Designing a minibinder against a Cthe-2314-like HEPN domain-containing protein from Marinilabiliales

Target: MNNKDLKDALTEAFDTGYIHLKRMNFALSKVKKFLPITSDNYLSLDDDTIGFLDQYIFRFSKAQDLIGSRIFPLILQVLAEPVEDKAFIDILNRMEKLNIIDSTQNWIELRKIRNEITHEYPSNLKERVEGINILVENFTVFQQILARCSRLLEQYGLKIDCSNPNF

Starting binder: SHYVAYALAGVLNYAKNEGLSPEEAVELIKEVAKYRGISLKEFYEAYDYLKKNEPDGTPEERKYVEEVKEALKKVL

Modelled complex:
């Protein structure tokens, strides 16, 4: 993939990522007065509030997958590093060494938590409540990652022309 | 509605992450429908709302979402 194609792919991926972050922030604004969630207050939430919690979890998942599955491999291509021979754990470790993410283990743990609570079912109330609070506590992580990605790309001559929303 | 649409989004995301077939995902939708008091028709109609508000996705994700939609249509 040449530099023009890489820039176009990264621009599209960053635009998508910021849409996810914007919608996460919107959903968060609708539930903020109920935070932190407890089992007691969760059971009293109305359908609209549950819907915004579900939206937040869903957008968190989409943002993480977009960044990990599209942006990180594209960054390695800009750095002229092989991608197709790398396991995902090796991509994460490389992102940690580049200071794009603070911790490979934290990324993996957040992914596990989001998957465990992605939808509500009868046996997962406690895990879902605890997981919601963890995901909310990590609201700024993806914005930080995208900013670090952007700064690294500029060092390699790729200026991404898309809005970085202020939260 | 927003509630129905994001209940659907959660089920689809879970089903895809677990590697469920479209038919297995429909069985999960039926279980969630009972638990939340949402009809299968409401879930089916929520696909338009979700597509409008969640327009992005990989080709693989979009294909899975459409396959589950078609499987759901068969049991309405």
């Amino acid at each position: 993939m040449n530099n023009k194609d890489l820039k176009d792919a990264l621009t599209e991926a960053f635009d998508t990522g910021y849409i996810h972050l914007k919608r996460m922030n919107f959903a968060l604004s609708k539930v903020k007065k109920f935070l932190p969630i407890t089992s007691d207050n969760y059971l009293s939430l109305d359908d609209d509030t549950i819907g915004f919690l579900d939206q937040y979890i869903f957008r968190f998942s989409k943002a993480q997958d977009l960044i990990g599955s599209r942006i990180f491999p594209l960054i390695l291509q800009v750095l002229a590093e092989p991608v197709e021979d790398k396991a995902f754990i090796d991509i994460l470790n490389r992102m940690e060494k580049l200071n794009i993410i603070d911790s490979t283990q934290n990324w993996i743990e957040l992914r596990k938590i989001r998957n465990e609570i992605t939808h509500e079912y009868p046996s997962n109330l406690k895990e879902r409540v605890e997981g919601i609070n963890i995901l909310v506590e990590n609201f700024t992580v993806f914005q930080q990652i995208l900013a670090r990605c952007s700064r690294l790309l500029e060092q390699y001559g790729l200026k991404i022309d898309c809005s970085n929303p202020n939260f | 509605s927003h509630y129905v649409a994001y209940a659907l989004a959660g089920v689809l995301n879970y089903a895809k992450n677990e590697g469920l077939s479209p038919e297995e995902a429909v069985e999960l939708i039926k279980e969630v429908a009972k638990y939340r008091g949402i009809s299968l028709k409401e879930f089916y109609e929520a696909y338009d709302y979700l597509k409008k508000n969640e327009p992005d996705g990989t080709p693989e994700e979009r294909k899975y979402v459409e396959e589950v939609k078609e499987a759901l249509k068969k049991v309405l």

All structures here are modeled, so every effect on binding is a prediction rather than a measurement.

The first variant changes binder Tyr6 to Lys and Val32 to Pro, and is strongly disfavored by the calculation. In the starting design, Tyr6 on the first helix rests against target Asp54, Gln55 and Phe58, while Val32 grazes target His119. The variant cannot be placed reliably. Losing the ring or putting proline into the second helix could each be responsible.

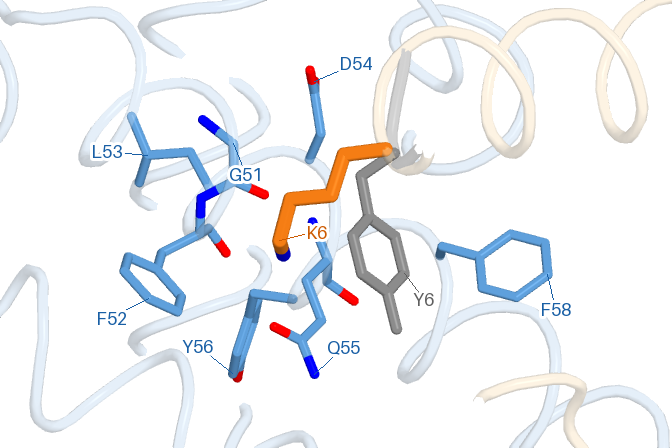
Tyr6 to Lys, overlaid on the earlier pose near target Asp54, Gln55 and Phe58, with the old side chain gray, the new one orange and target residues blue. Only one of the repeated predictions is pictured each time, with dashes for its possible hydrogen bonds; some don't hold up in repeat predictions, and the text doesn't count them.

Binder Ala7 to Glu is predicted to diminish binding sharply. Alanine only brushes target Asp54, whereas glutamate brings a like charge beside it, and binder Arg36 loses its salt bridge to that aspartate. Repulsion is a likely contributor.

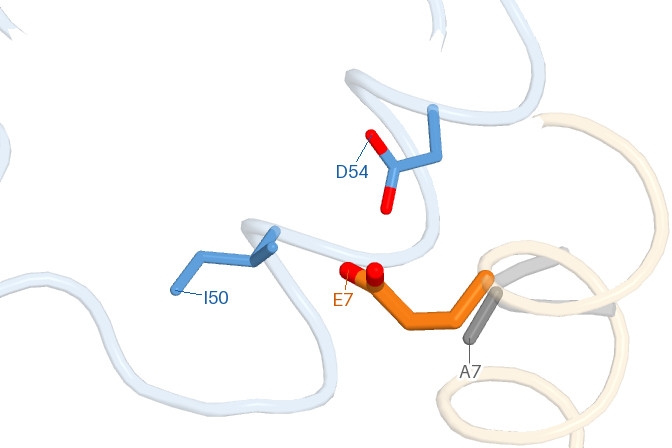
Ala7 to Glu beside target Ile50 and Asp54.

Changing binder Asn53 to His leaves predicted binding about the same, so the starting design remains the running best. Both residues hydrogen-bond to target Arg59 through their backbone, which may explain why the swap matters little.

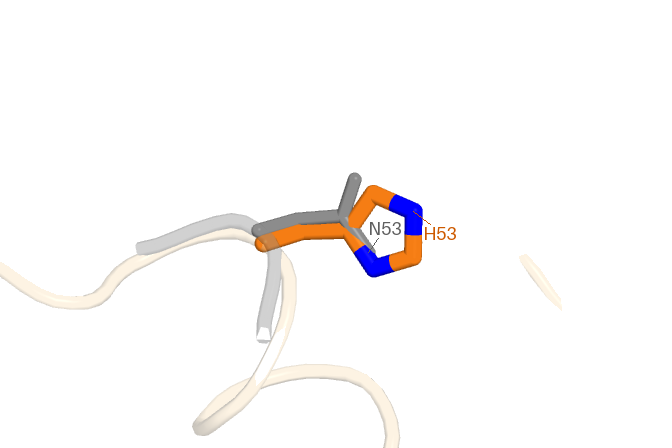
Asn53 to His, with no target residue near enough to draw.

Binder Asn13 to Asp with Gly57 to Gln is favored by the calculation, and both substitutions enter the running best. Asp13 still lies against target Phe58 and adds a hydrogen bond to Ser61 and a salt bridge to Lys62. Gly57, in a loop, skims that lysine, but Gln57 makes no lasting contact. The aspartate looks the likelier contributor, though neither substitution is tested alone.

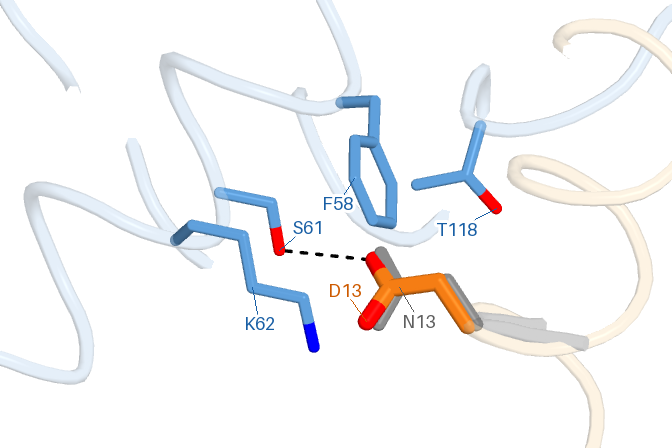
Asn13 to Asp among target Phe58, Ser61, Lys62 and Thr118.

Pairing binder Tyr6 to His with Arg36 to Asp is predicted to diminish binding greatly. No dependable pose emerges. Histidine offers a smaller, more polar ring to the Tyr6 site, and aspartate reverses a charge that paired with target Asp54 and Glu120. Either could be costly.

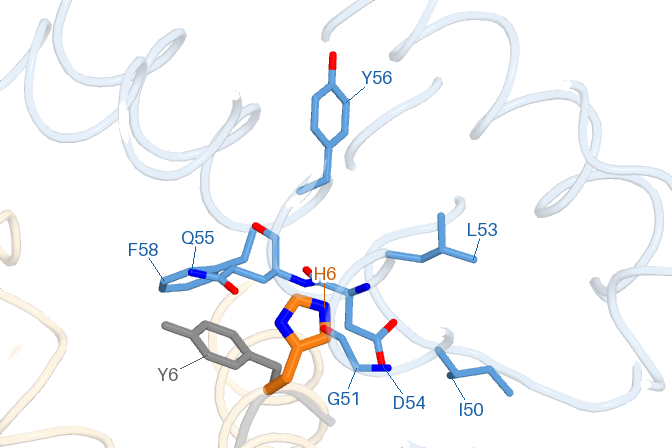
Tyr6 to His, overlaid on the earlier pose near target Asp54, Gln55 and Phe58.

The calculation heavily disfavors binder Tyr6 to Gln with Asp56 to Tyr. Gln6 touches target Gly51 and Gln55 but gives up the packing on Asp54 and Phe58. In the loop, where Asp56 had no steady partner, Tyr56 only brushes target Phe58 and Lys62. Binder Glu54 also loses its salt bridge to target Arg59, so the damage may come from both regions.

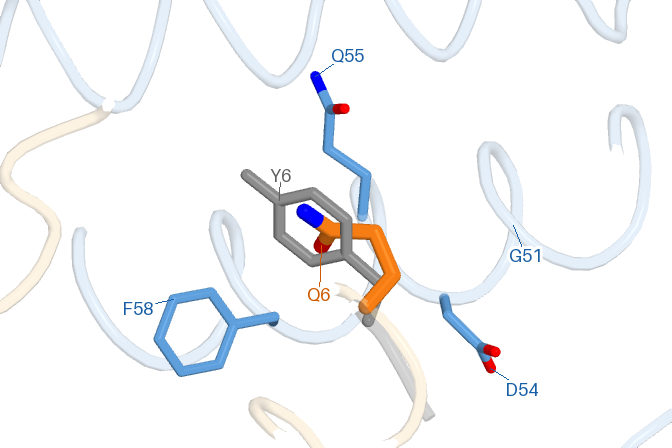
Tyr6 to Gln near target Gly51, Asp54, Gln55 and Phe58.

Binder Ala7 to Ile with Asn53 to Phe brings a large predicted drop in binding. Ala7 sits at the edge of target Asp54, and the Asn53 backbone bonds to target Arg23 and Arg59. Both replacements add hydrophobic bulk near charged groups, but without a trustworthy pose the cause stays open.

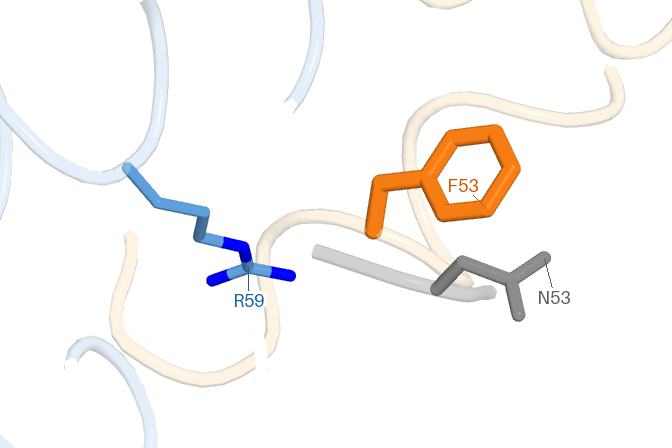
Asn53 to Phe near target Arg59.

Binder Val32 to Tyr with Asp56 to Trp is disfavored by the calculation. Tyr32 packs against target His119 and Glu120, which valine hardly reached, and Trp56 gains contact with target Phe58 and Lys62. However, binder Asp13 loses its hydrogen bond to target Ser61. The larger rings may disturb the fit, though the contacts do not settle this.

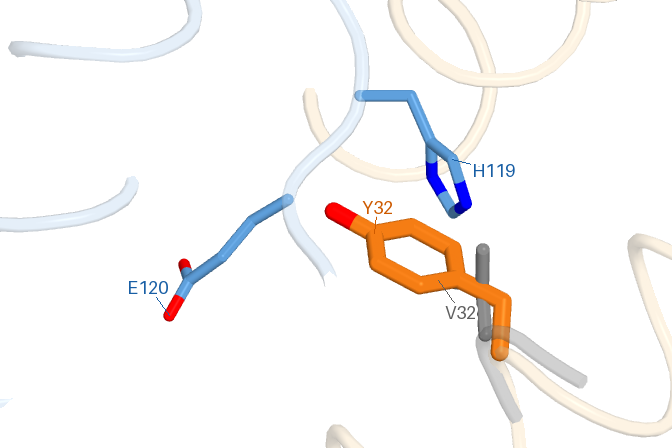
Val32 to Tyr beside target His119 and Glu120.

Binder Gly10 to Arg is predicted to boost binding and joins Asp13 and Gln57 in the running best. Glycine scarcely reaches target Thr118 and His119. Arginine lies along target Asp54, Ile57 and Phe58, forms salt bridges with Asp54 and Glu120, and hydrogen-bonds to the Ile117 backbone. Its long stem and positive tip appear to suit a site that is both hydrophobic and acidic. Nearby, binder Tyr14 gains packing on target Asn115 and Thr118 and a hydrogen bond to His119, while binder Asn17 lets go of Asn115.

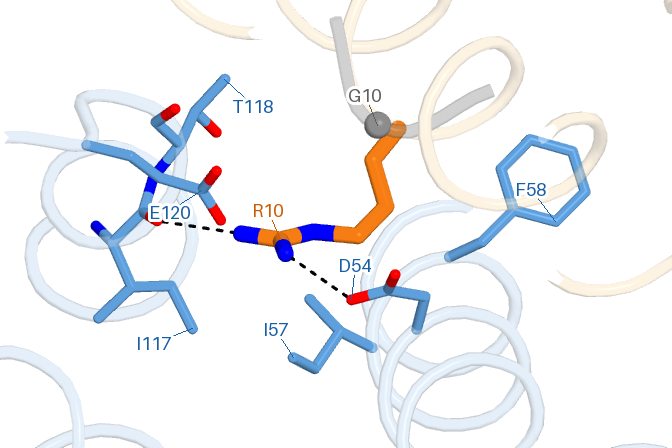
Gly10 to Arg among target Asp54, Ile57, Phe58, Ile117, Thr118 and Glu120.

With binder Glu18 to Val and Asp56 to Gln, predicted binding falls steeply. In the running best, Glu18 forms a salt bridge with target Arg111 and a hydrogen bond with Asn115, and Asp56 now pairs with target Arg59. The variant has no convincing pose, plausibly because it removes acids that complement these arginines.

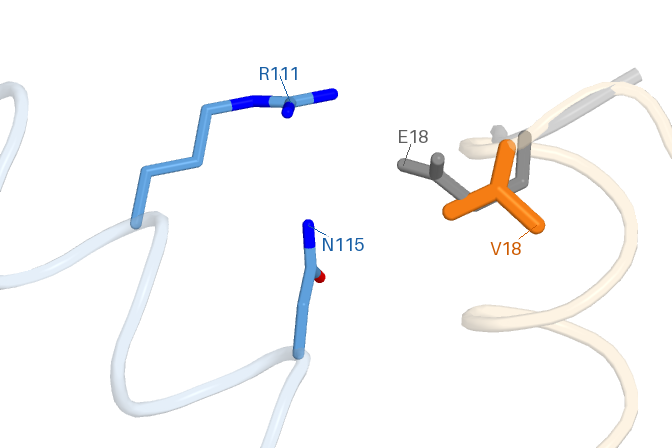
Glu18 to Val, overlaid on the earlier pose near target Arg111 and Asn115.

Binder Tyr6 to Ser with Asn17 to Gln is strongly disfavored by the calculation. The short serine touches only target Gly51, leaving the tyrosine's packing partners behind. Position 17 trades a hydrogen bond to target Asp65 for one to Arg114. The missing ring seems the greater loss, but the effects are not separated.

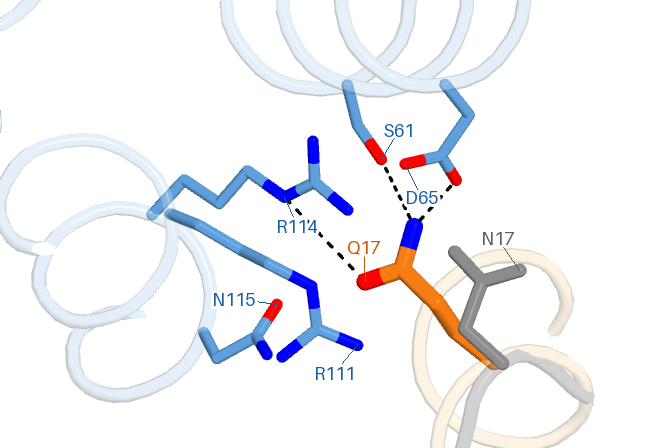
Asn17 to Gln among target Ser61, Asp65, Arg111, Arg114 and Asn115.

On its own, binder Tyr6 to Glu is predicted to diminish binding severely. Glutamate reaches target Gly51, Asp54 and Gln55 but not Phe58, and binder Glu54 loses its hold on target Phe58 and Arg59. Together with the earlier variants at this position, this suggests that tyrosine's broad ring provides packing that the polar replacements cannot match.

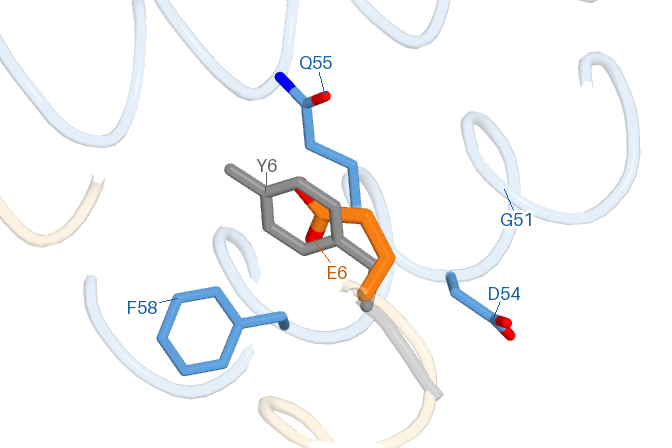
Tyr6 to Glu near target Gly51, Asp54, Gln55 and Phe58.

Binder Tyr14 to Phe with Arg36 to Gln is heavily disfavored by the calculation. Phe14 stays against target Asn115 and Thr118 but, lacking the hydroxyl, loses His119. Gln36 hydrogen-bonds to target Glu120 in place of salt bridges to Asp54 and Glu120. Binder Arg10 also loses contact with target Phe58 and the Ile117 backbone, suggesting that these neighboring interactions support one another.

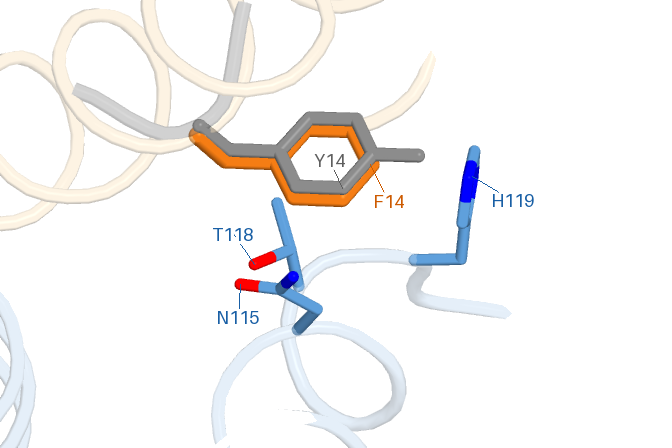
Tyr14 to Phe beside target Asn115, Thr118 and His119.

A large loss of binding is predicted for binder Ala7 to His with Tyr14 to Asn. His7 makes only glancing contact with target Asp54 and Glu120. Asn14 keeps target Thr118 but loses Asn115 and His119, and binder Glu18 shifts its hydrogen bond from Asn115 to His119. Shortening position 14 may leave this patch poorly covered, though His7 could also contribute.

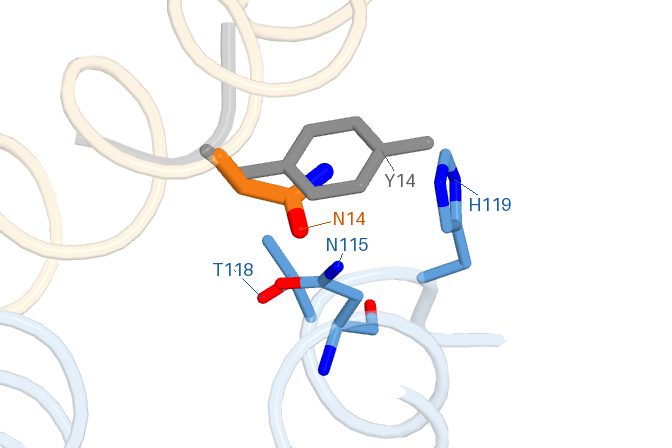
Tyr14 to Asn beside target Asn115, Thr118 and His119.

Binder Ala7 to Tyr is disfavored by the calculation. Unlike alanine, tyrosine packs against target Asp54 and Glu120 and hydrogen-bonds to the Thr118 backbone. Yet binder Glu18 loses its bond to target Asn115, and binder Tyr35 parts from target Arg128. As every larger residue tried here appears in a poorer variant, the position may have little room to spare.

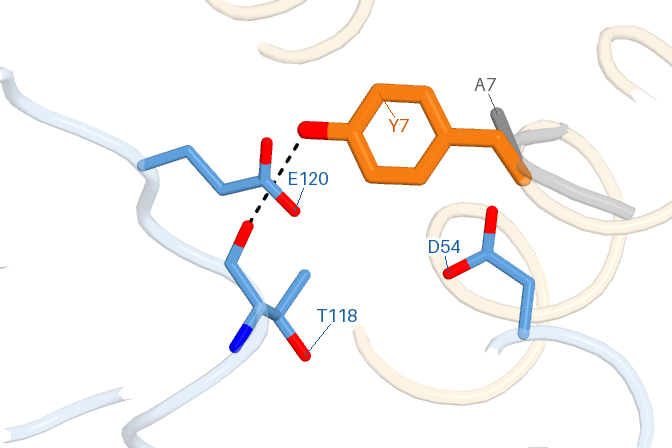
Ala7 to Tyr near target Asp54, Thr118 and Glu120.

The best design overall carries Gly10 to Arg, Asn13 to Asp and Gly57 to Gln. It has a confidently modeled interface and is strongly favored over the start by the calculation.

Final binder: SHYVAYALARVLDYAKNEGLSPEEAVELIKEVAKYRGISLKEFYEAYDYLKKNEPDQTPEERKYVEEVKEALKKVL

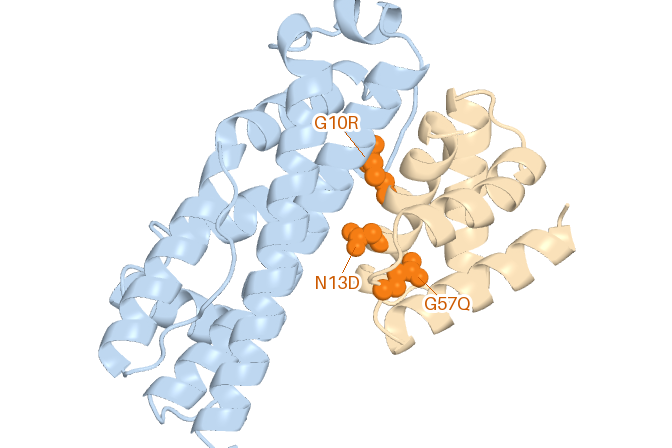
The final complex, with the target pale blue, the binder pale orange and side chains that differ from the start as orange spheres.

The predictions favor an interface built on the binder's first helix around target Asp54 and Phe58. Single substitutions support tyrosine at binder position 6 for packing, a small alanine at 7, and arginine at 10 to reach target Asp54 and Glu120. Asp13 is favored alongside Gln57, although in the final model it keeps its bond to target Ser61 without the Lys62 salt bridge and lies near the like-charged Asp65.

Paired substitutions give less certain support for binder Tyr14, with its ring and hydroxyl at target His119, and for a positive Arg36 facing target Asp54 and Glu120. The same holds for the acidic binder Glu18 and Asp56, opposite target Arg111 and Arg59. The predictions argue against negative charge beside target Asp54, against replacing the tyrosines at 6 and 14, and against added bulk at binder position 7 or at 32 and 56 together, even when it creates new contacts.